The starting design is a 93-residue minibinder that lays its second and fourth helices against a sigma factor-like helix-turn-helix DNA-binding protein from Microbacteriaceae.

Target sequence: MTYTSRAHREGNWWIVQNDQFPGAISQVRRLDLAADAQREAIAFVAEVDQDEVTVVIRAELEPALARSLEEAAALRAEAEAKEARALSLRRAIAVSLKDDGLTLRDIAVVLGVSYQRVHQLVHEGEPALAAS

Starting binder sequence: SREILKKYYPEENLKRLETLVEEHFAVMAKLITPEELEEIKAMIFEILVESGKRKKRLPEVFQILNDAARKGKKILKSGGSIEDVIKENRKYL

The predicted pose of the binder on its target:
Amino acid sequence: MTYTSRAHREGNWWIVQNDQFPGAISQVRRLDLAADAQREAIAFVAEVDQDEVTVVIRAELEPALARSLEEAAALRAEAEAKEARALSLRRAIAVSLKDDGLTLRDIAVVLGVSYQRVHQLVHEGEPALAAS
Amino acid sequence: SREILKKYYPEENLKRLETLVEEHFAVMAKLITPEELEEIKAMIFEILVESGKRKKRLPEVFQILNDAARKGKKILKSGGSIEDVIKENRKYL
């Protein structure tokens, strides 16, 4: 189960409180420590191992800034989805052209990618890291 | 009682403290008798009053209460007694 916690500043501290278990409250000097602290607090209250707890920390921001942050995250997610879709389409094209008898070097020219990239595209299960 | 704690903690802080300790008491209640739980509640109340008298900042009070609950739960799960928990908690007075 993924938990969500909210952090706000109080003096030189961050106070972090879980949405699902409001009594899971932590205090940290740095926001990057909040997830571990909340994982411990949530595990205590939920009576589970810390390894079973996944928590997302959200710093409380002014509304306009919070909306901008959410928009930026949504745009990034949309870009990632479009890249995944483009990859899927290129793989399908590469496989189809190979079935039609084109060489991998022919396919590289058609797709505008390296020969190594075409090789990766047609061999399912291999990592398709960084586009060329 | 809550009325005594109001002398030391603003309402919003007291609400957070109450939310925290009630969850801790709910966890402890599964490990001990109701009579033993009342001893823990009394000890935690003393810690809150003393922390208030010393004007400790809210994050420090959270740290004390979280530490007390964690150590108390560990003691009880390891076969320790309520007296061992009370002894450990008294370090925060």

On the target's strands, binder Leu20 and Phe62 meet Ile25, while binder Pro59 rests against Trp13, Ile15 and Gln27. Binder Arg16 forms a salt bridge with target Glu10, and binder Asn66 hydrogen-bonds to Gln27 and the backbone of Ile25. On a target helix, Phe44 is surrounded by the binder's His24, Val27, Ala69 and Lys73. Nearby, binder Arg70 and Lys30 pair with target Glu40 and Glu47, respectively.

All structures and outcomes here are computed, and none is confirmed by experiment. Each mutant is made from the best design so far, called the template, and compared with it.

Problem: Binder Phe62, in the fourth helix, lies against target Ile15 and Ile25. After the edit Phe62 to Ile, is the binder predicted to bind more or less avidly?

Solution: More avidly, it seems, and this mutant becomes the template. Ile62 keeps both partners and adds target Ser26, although binder Arg16 loses its salt bridge. A compact, branched hydrophobic side chain may fit these strands better than a ring.

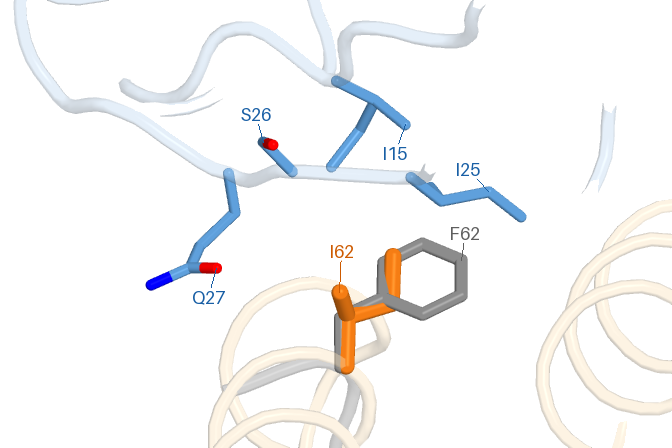
Phe62 to Ile, with the old side chain in gray, the new one in orange, and target Ile15, Ile25, Ser26 and Gln27 in blue. Each close-up shows one of several predicted models, with close polar atoms joined by dashes; only those that persist from model to model count as bonds in the text.

Problem: Binder Arg16, in the second helix, now only grazes target His8, Ile15, Gln17 and Ile25. What is the impact of Arg16 to Leu on binding strength?

Solution: Predicted binding strength increases greatly, and Leu16 joins the template. It settles against target Ile25, while binder Pro59 gains contact with Glu10 and binder Ile62 leaves Ser26. Leucine probably suits this nonpolar spot better than a charged or polar group does.

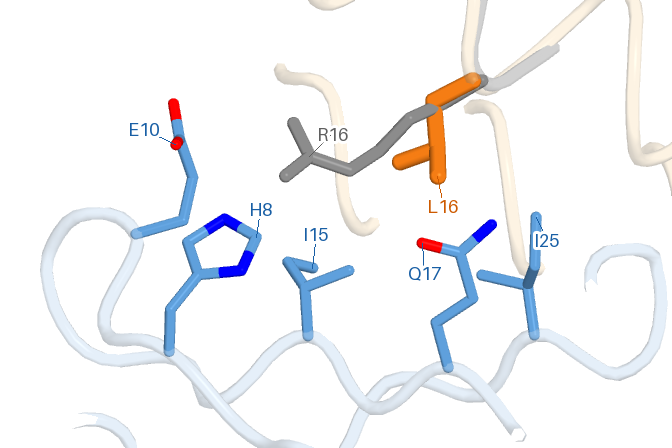
Arg16 to Leu, with target His8, Glu10, Ile15, Gln17 and Ile25.

Problem: Binder Ala69, in the fourth helix, touches target Phe44. Does the binder bind better with Ala69 to Arg?

Solution: No, it is predicted to bind about the same, so the template stands. Arg69 keeps Phe44 and forms a salt bridge with target Glu40. Contacts shift elsewhere: binder Asn66, for example, gains a hydrogen bond to Gln27, but binder Val27 loses Val45 and binder Arg70 loses Phe44. The gains and losses may cancel.

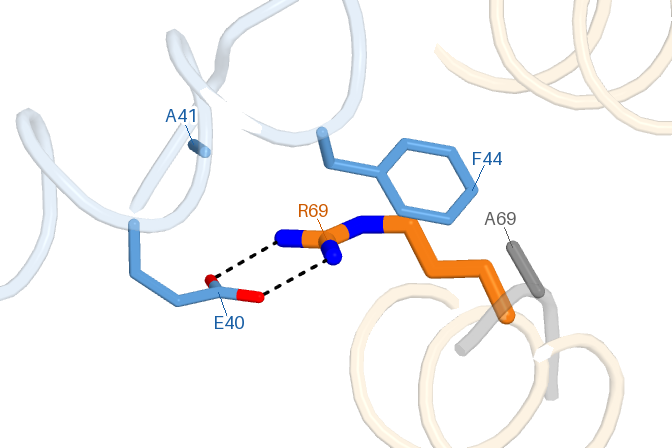
Ala69 to Arg, with target Glu40, Ala41 and Phe44.

Problem: Binder Pro59, in the fourth helix, sits against target Glu10, Trp13, Ile15 and Gln27. Is the Pro59 to Gly mutant a better binder than the template?

Solution: No, they are on par in the prediction, and proline stays. Glycine hardly reaches those residues, and binder Val27 loses target Val45. However, binder Ile62 and Asn66 both pick up target Gln27, which may compensate.

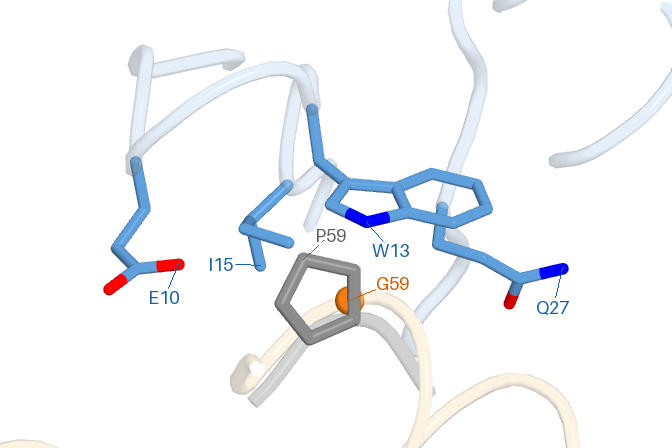
Pro59 to Gly, with target Glu10, Trp13, Ile15 and Gln27.

Problem: Binder Lys15, in the second helix, has no lasting contact with the target. After Lys15 to Glu, does the binder bind more or less avidly?

Solution: Apparently neither; computed binding looks unchanged, and the edit is set aside. Glu15 finds no steady partner either, which is probably why reversing the charge matters so little.

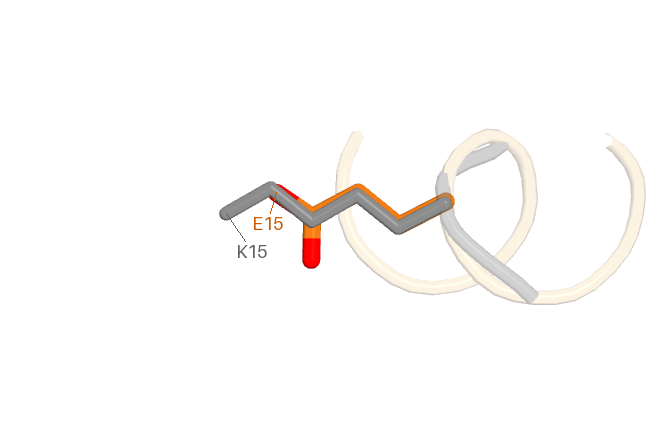
Lys15 to Glu, with no target residue near enough to be drawn.

Problem: Binder Arg70, in the fourth helix, leans on target Glu40 and Phe44 and forms a salt bridge with the former. How does Arg70 to Ala affect binding strength?

Solution: Modelled binding strength decreases, so Arg70 remains. Alanine merely brushes Phe44, although binder Lys73 gains a hydrogen bond to that residue's backbone. The cost likely comes from losing the charge pair and the long side chain's packing together.

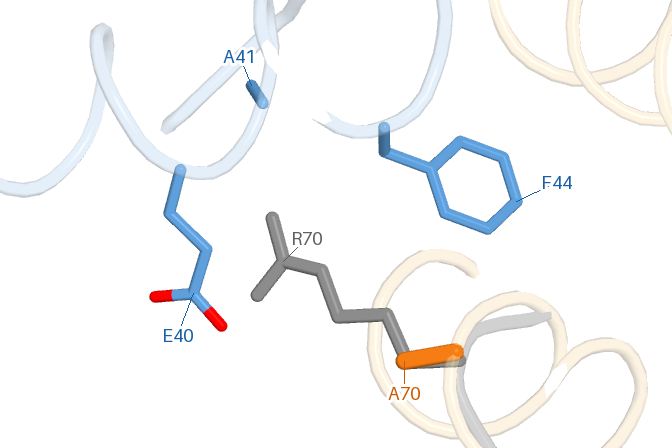
Arg70 to Ala, with target Glu40, Ala41 and Phe44.

Problem: Binder Leu16 rests on target Ile25. Does the binder bind better with Leu16 to His?

Solution: No, it is predicted to bind far worse, and the template keeps leucine. His16 still touches Ile25, while binder Leu58 loses contact with target Glu10. A flat, polar ring is probably a poor substitute for an aliphatic side chain against isoleucine.

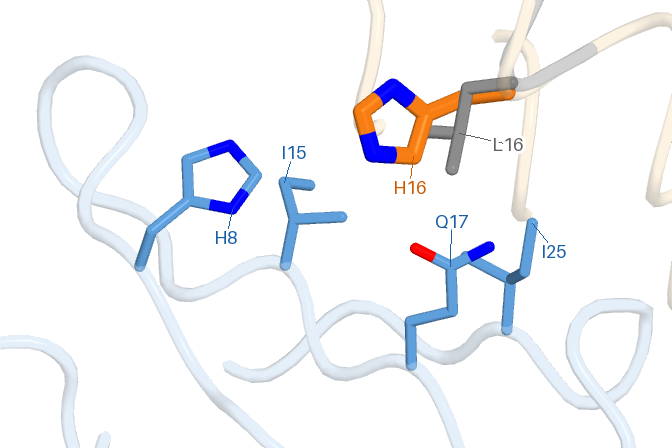
Leu16 to His, with target His8, Ile15, Gln17 and Ile25.

Problem: Binder Ala69 offers its methyl group to target Phe44. Is the Ala69 to Glu mutant a better binder than the template?

Solution: No, it is expected to be a much poorer binder and is dropped. Glu69 still meets Phe44, so the contacts alone do not explain the result. One possibility is that a negative charge is unwelcome beside the aromatic ring and target Glu40.

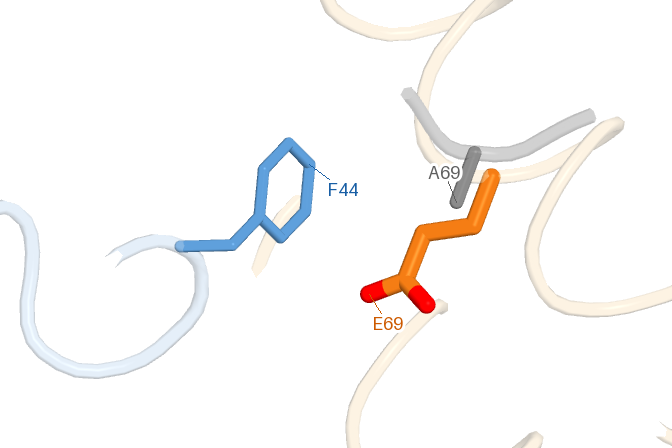
Ala69 to Glu, with target Phe44.

Problem: The ring of binder Pro59 contacts target Glu10, Trp13, Ile15 and Gln27. After Pro59 to Ala, does the binder hold the target more or less avidly?

Solution: Neither, it appears; predicted binding is level, and the template is unchanged. Alanine keeps Trp13 and Gln27 but gives up Glu10 and Ile15, suggesting that the lost contacts contribute little from this position.

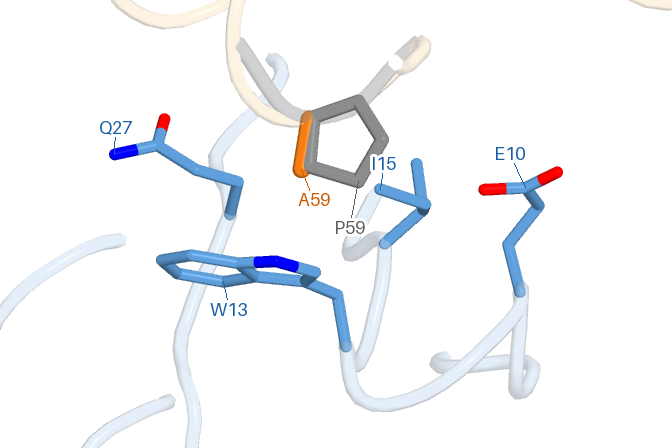
Pro59 to Ala, with target Glu10, Trp13, Ile15 and Gln27.

Problem: Binder Gln63, in the fourth helix, lies against target Gln27. What does Gln63 to Asp do to binding strength?

Solution: Computed binding strength is essentially unaffected, and Gln63 stays. Aspartate keeps the contact and adds a hydrogen bond to Gln27. Such a bond may bring little net gain because both partners must give up bonds to water.

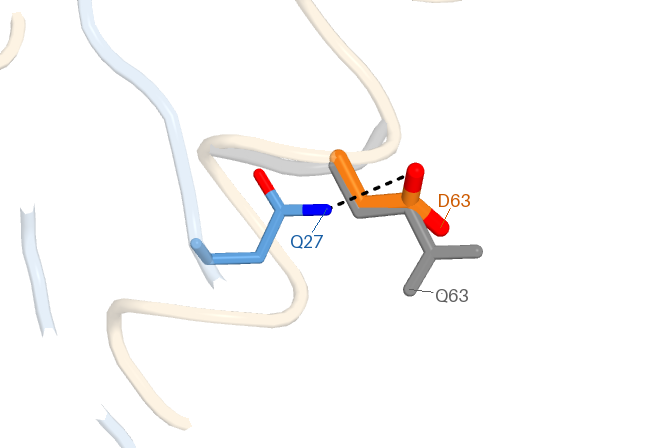
Gln63 to Asp, with target Gln27.

Problem: Binder Lys73, in the fourth helix, flanks target Phe44. Does the binder bind better with Lys73 to Gln?

Solution: No, about the same by prediction, so the edit is not carried forward. Glutamine also lies against Phe44. The contact probably relies on the side chain's carbon stem more than on a positive tip.

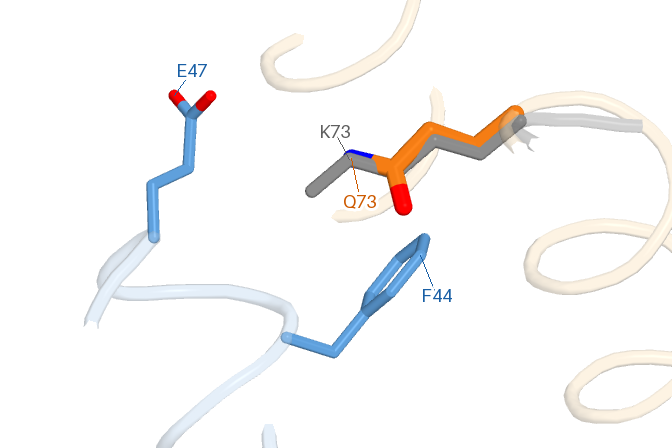
Lys73 to Gln, with target Phe44 and Glu47.

Problem: Binder Ile62 nestles against target Ile15 and Ile25. Would the Ile62 to Gln mutant bind better than the template?

Solution: No, it is predicted to be a far poorer binder, and Ile62 is retained. The mutant cannot be placed reliably on the target, so its contacts are unknown. A polar amide plausibly disrupts a hydrophobic patch that either isoleucine or phenylalanine can cover.

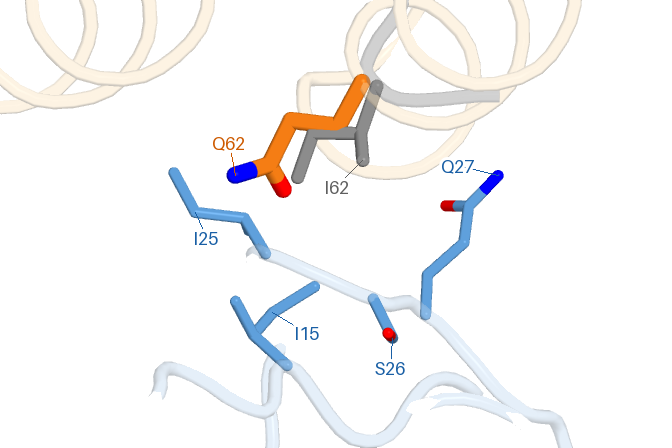
Ile62 to Gln, with target Ile15, Ile25, Ser26 and Gln27.

Problem: Binder Leu20, in the second helix, presses on target Ile25. After Leu20 to Val, does the binder bind more or less avidly?

Solution: Much less avidly, the prediction suggests, so Leu20 stays. Valine still reaches Ile25, and no lost contact accounts for the drop. Being shorter and branched close to the backbone, it may fill the space less snugly and support the helix less well.

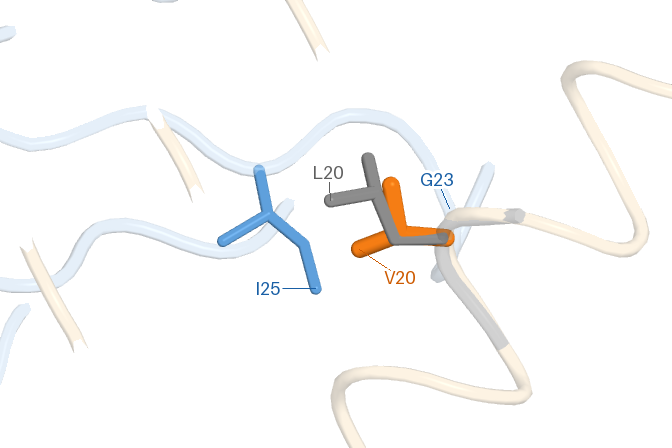
Leu20 to Val, with target Gly23 and Ile25.

Problem: Binder Lys30, in the second helix, forms a salt bridge with Glu47 in a target loop. What is the effect of Lys30 to Arg on binding strength?

Solution: Modelled binding strength holds steady, and the template keeps lysine. Arginine preserves the bridge, and binder Lys73 gains a hydrogen bond to the backbone of target Phe44. Either positive side chain seems able to serve here.

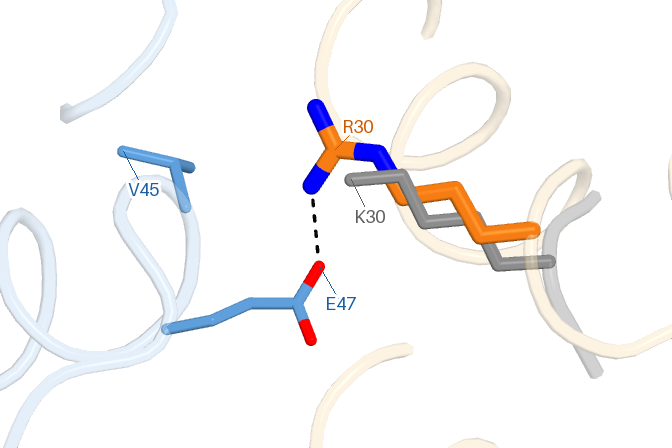
Lys30 to Arg, with target Val45 and Glu47.

Problem: Binder Ala69 sits against the ring of target Phe44. Does the binder bind better with Ala69 to Phe?

Solution: Yes, it is predicted to bind better, and this mutant becomes the template. Phe69 lies against Phe44, where a ring probably offers more nonpolar surface than a methyl group. Binder Glu23 also gains contacts with target Phe21 and Pro22 and a hydrogen bond to the backbone of Gly23, which may contribute. Binder Leu58, meanwhile, loses target Glu10.

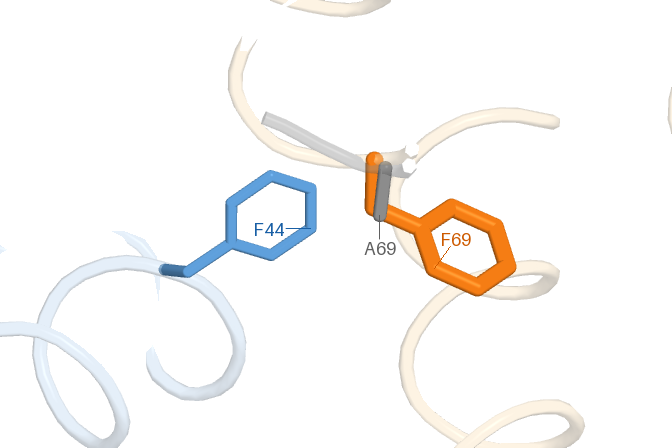
Ala69 to Phe, with target Phe44.

Problem: With Phe69 in the template, binder Pro59 still touches target Glu10, Trp13, Ile15 and Gln27. In this setting, is the Pro59 to Ala mutant the better binder?

Solution: No, their computed binding is on par, and proline remains. Alanine again holds only Trp13 and Gln27, while binder Leu58 regains target Glu10. As with the earlier alanine and glycine mutants, the proline ring appears dispensable.

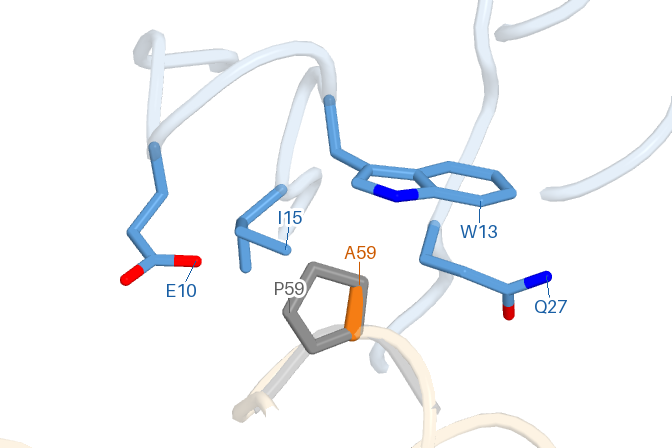
Pro59 to Ala, shown beside target Glu10, Trp13, Ile15 and Gln27.

The best design overall carries Arg16 to Leu, Phe62 to Ile and Ala69 to Phe. It is predicted to bind far better than the starting design, and its interface is modelled with confidence.

Final binder sequence: SREILKKYYPEENLKLLETLVEEHFAVMAKLITPEELEEIKAMIFEILVESGKRKKRLPEVIQILNDAFRKGKKILKSGGSIEDVIKENRKYL

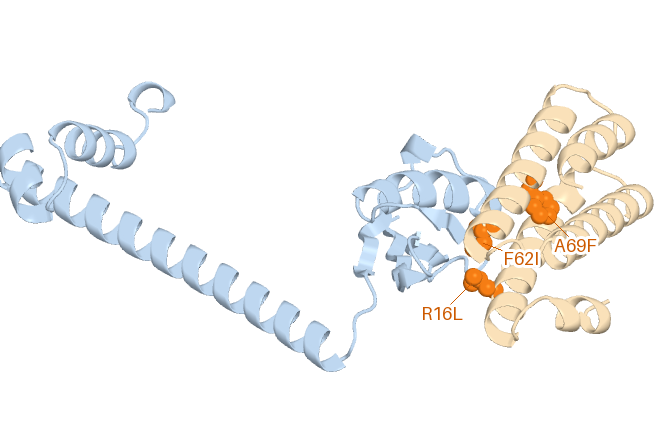
The whole final complex, with the target in pale blue, the binder in pale orange and the side chains that differ from the start as orange spheres.

For this target, the predictions favor hydrophobic cover on both the strands and the helix. Around target Ile15 and Ile25, they prefer aliphatic side chains of a particular shape: leucine at binder positions 16 and 20, and isoleucine at 62. Against target Phe44, they prefer phenylalanine at binder position 69, alongside an Arg70 that also pairs with target Glu40.

Other binder positions look more forgiving. Position 15 accepts a charge reversal, 30 takes lysine or arginine, 59 takes proline, alanine or glycine, 63 takes glutamine or aspartate, and 73 takes lysine or glutamine. An added hydrogen bond or salt bridge does not by itself ensure stronger predicted binding. What the predictions advise against is a polar side chain at binder position 16 or 62, shortening Leu20 to valine, placing a negative charge at 69, or trimming Arg70 to alanine.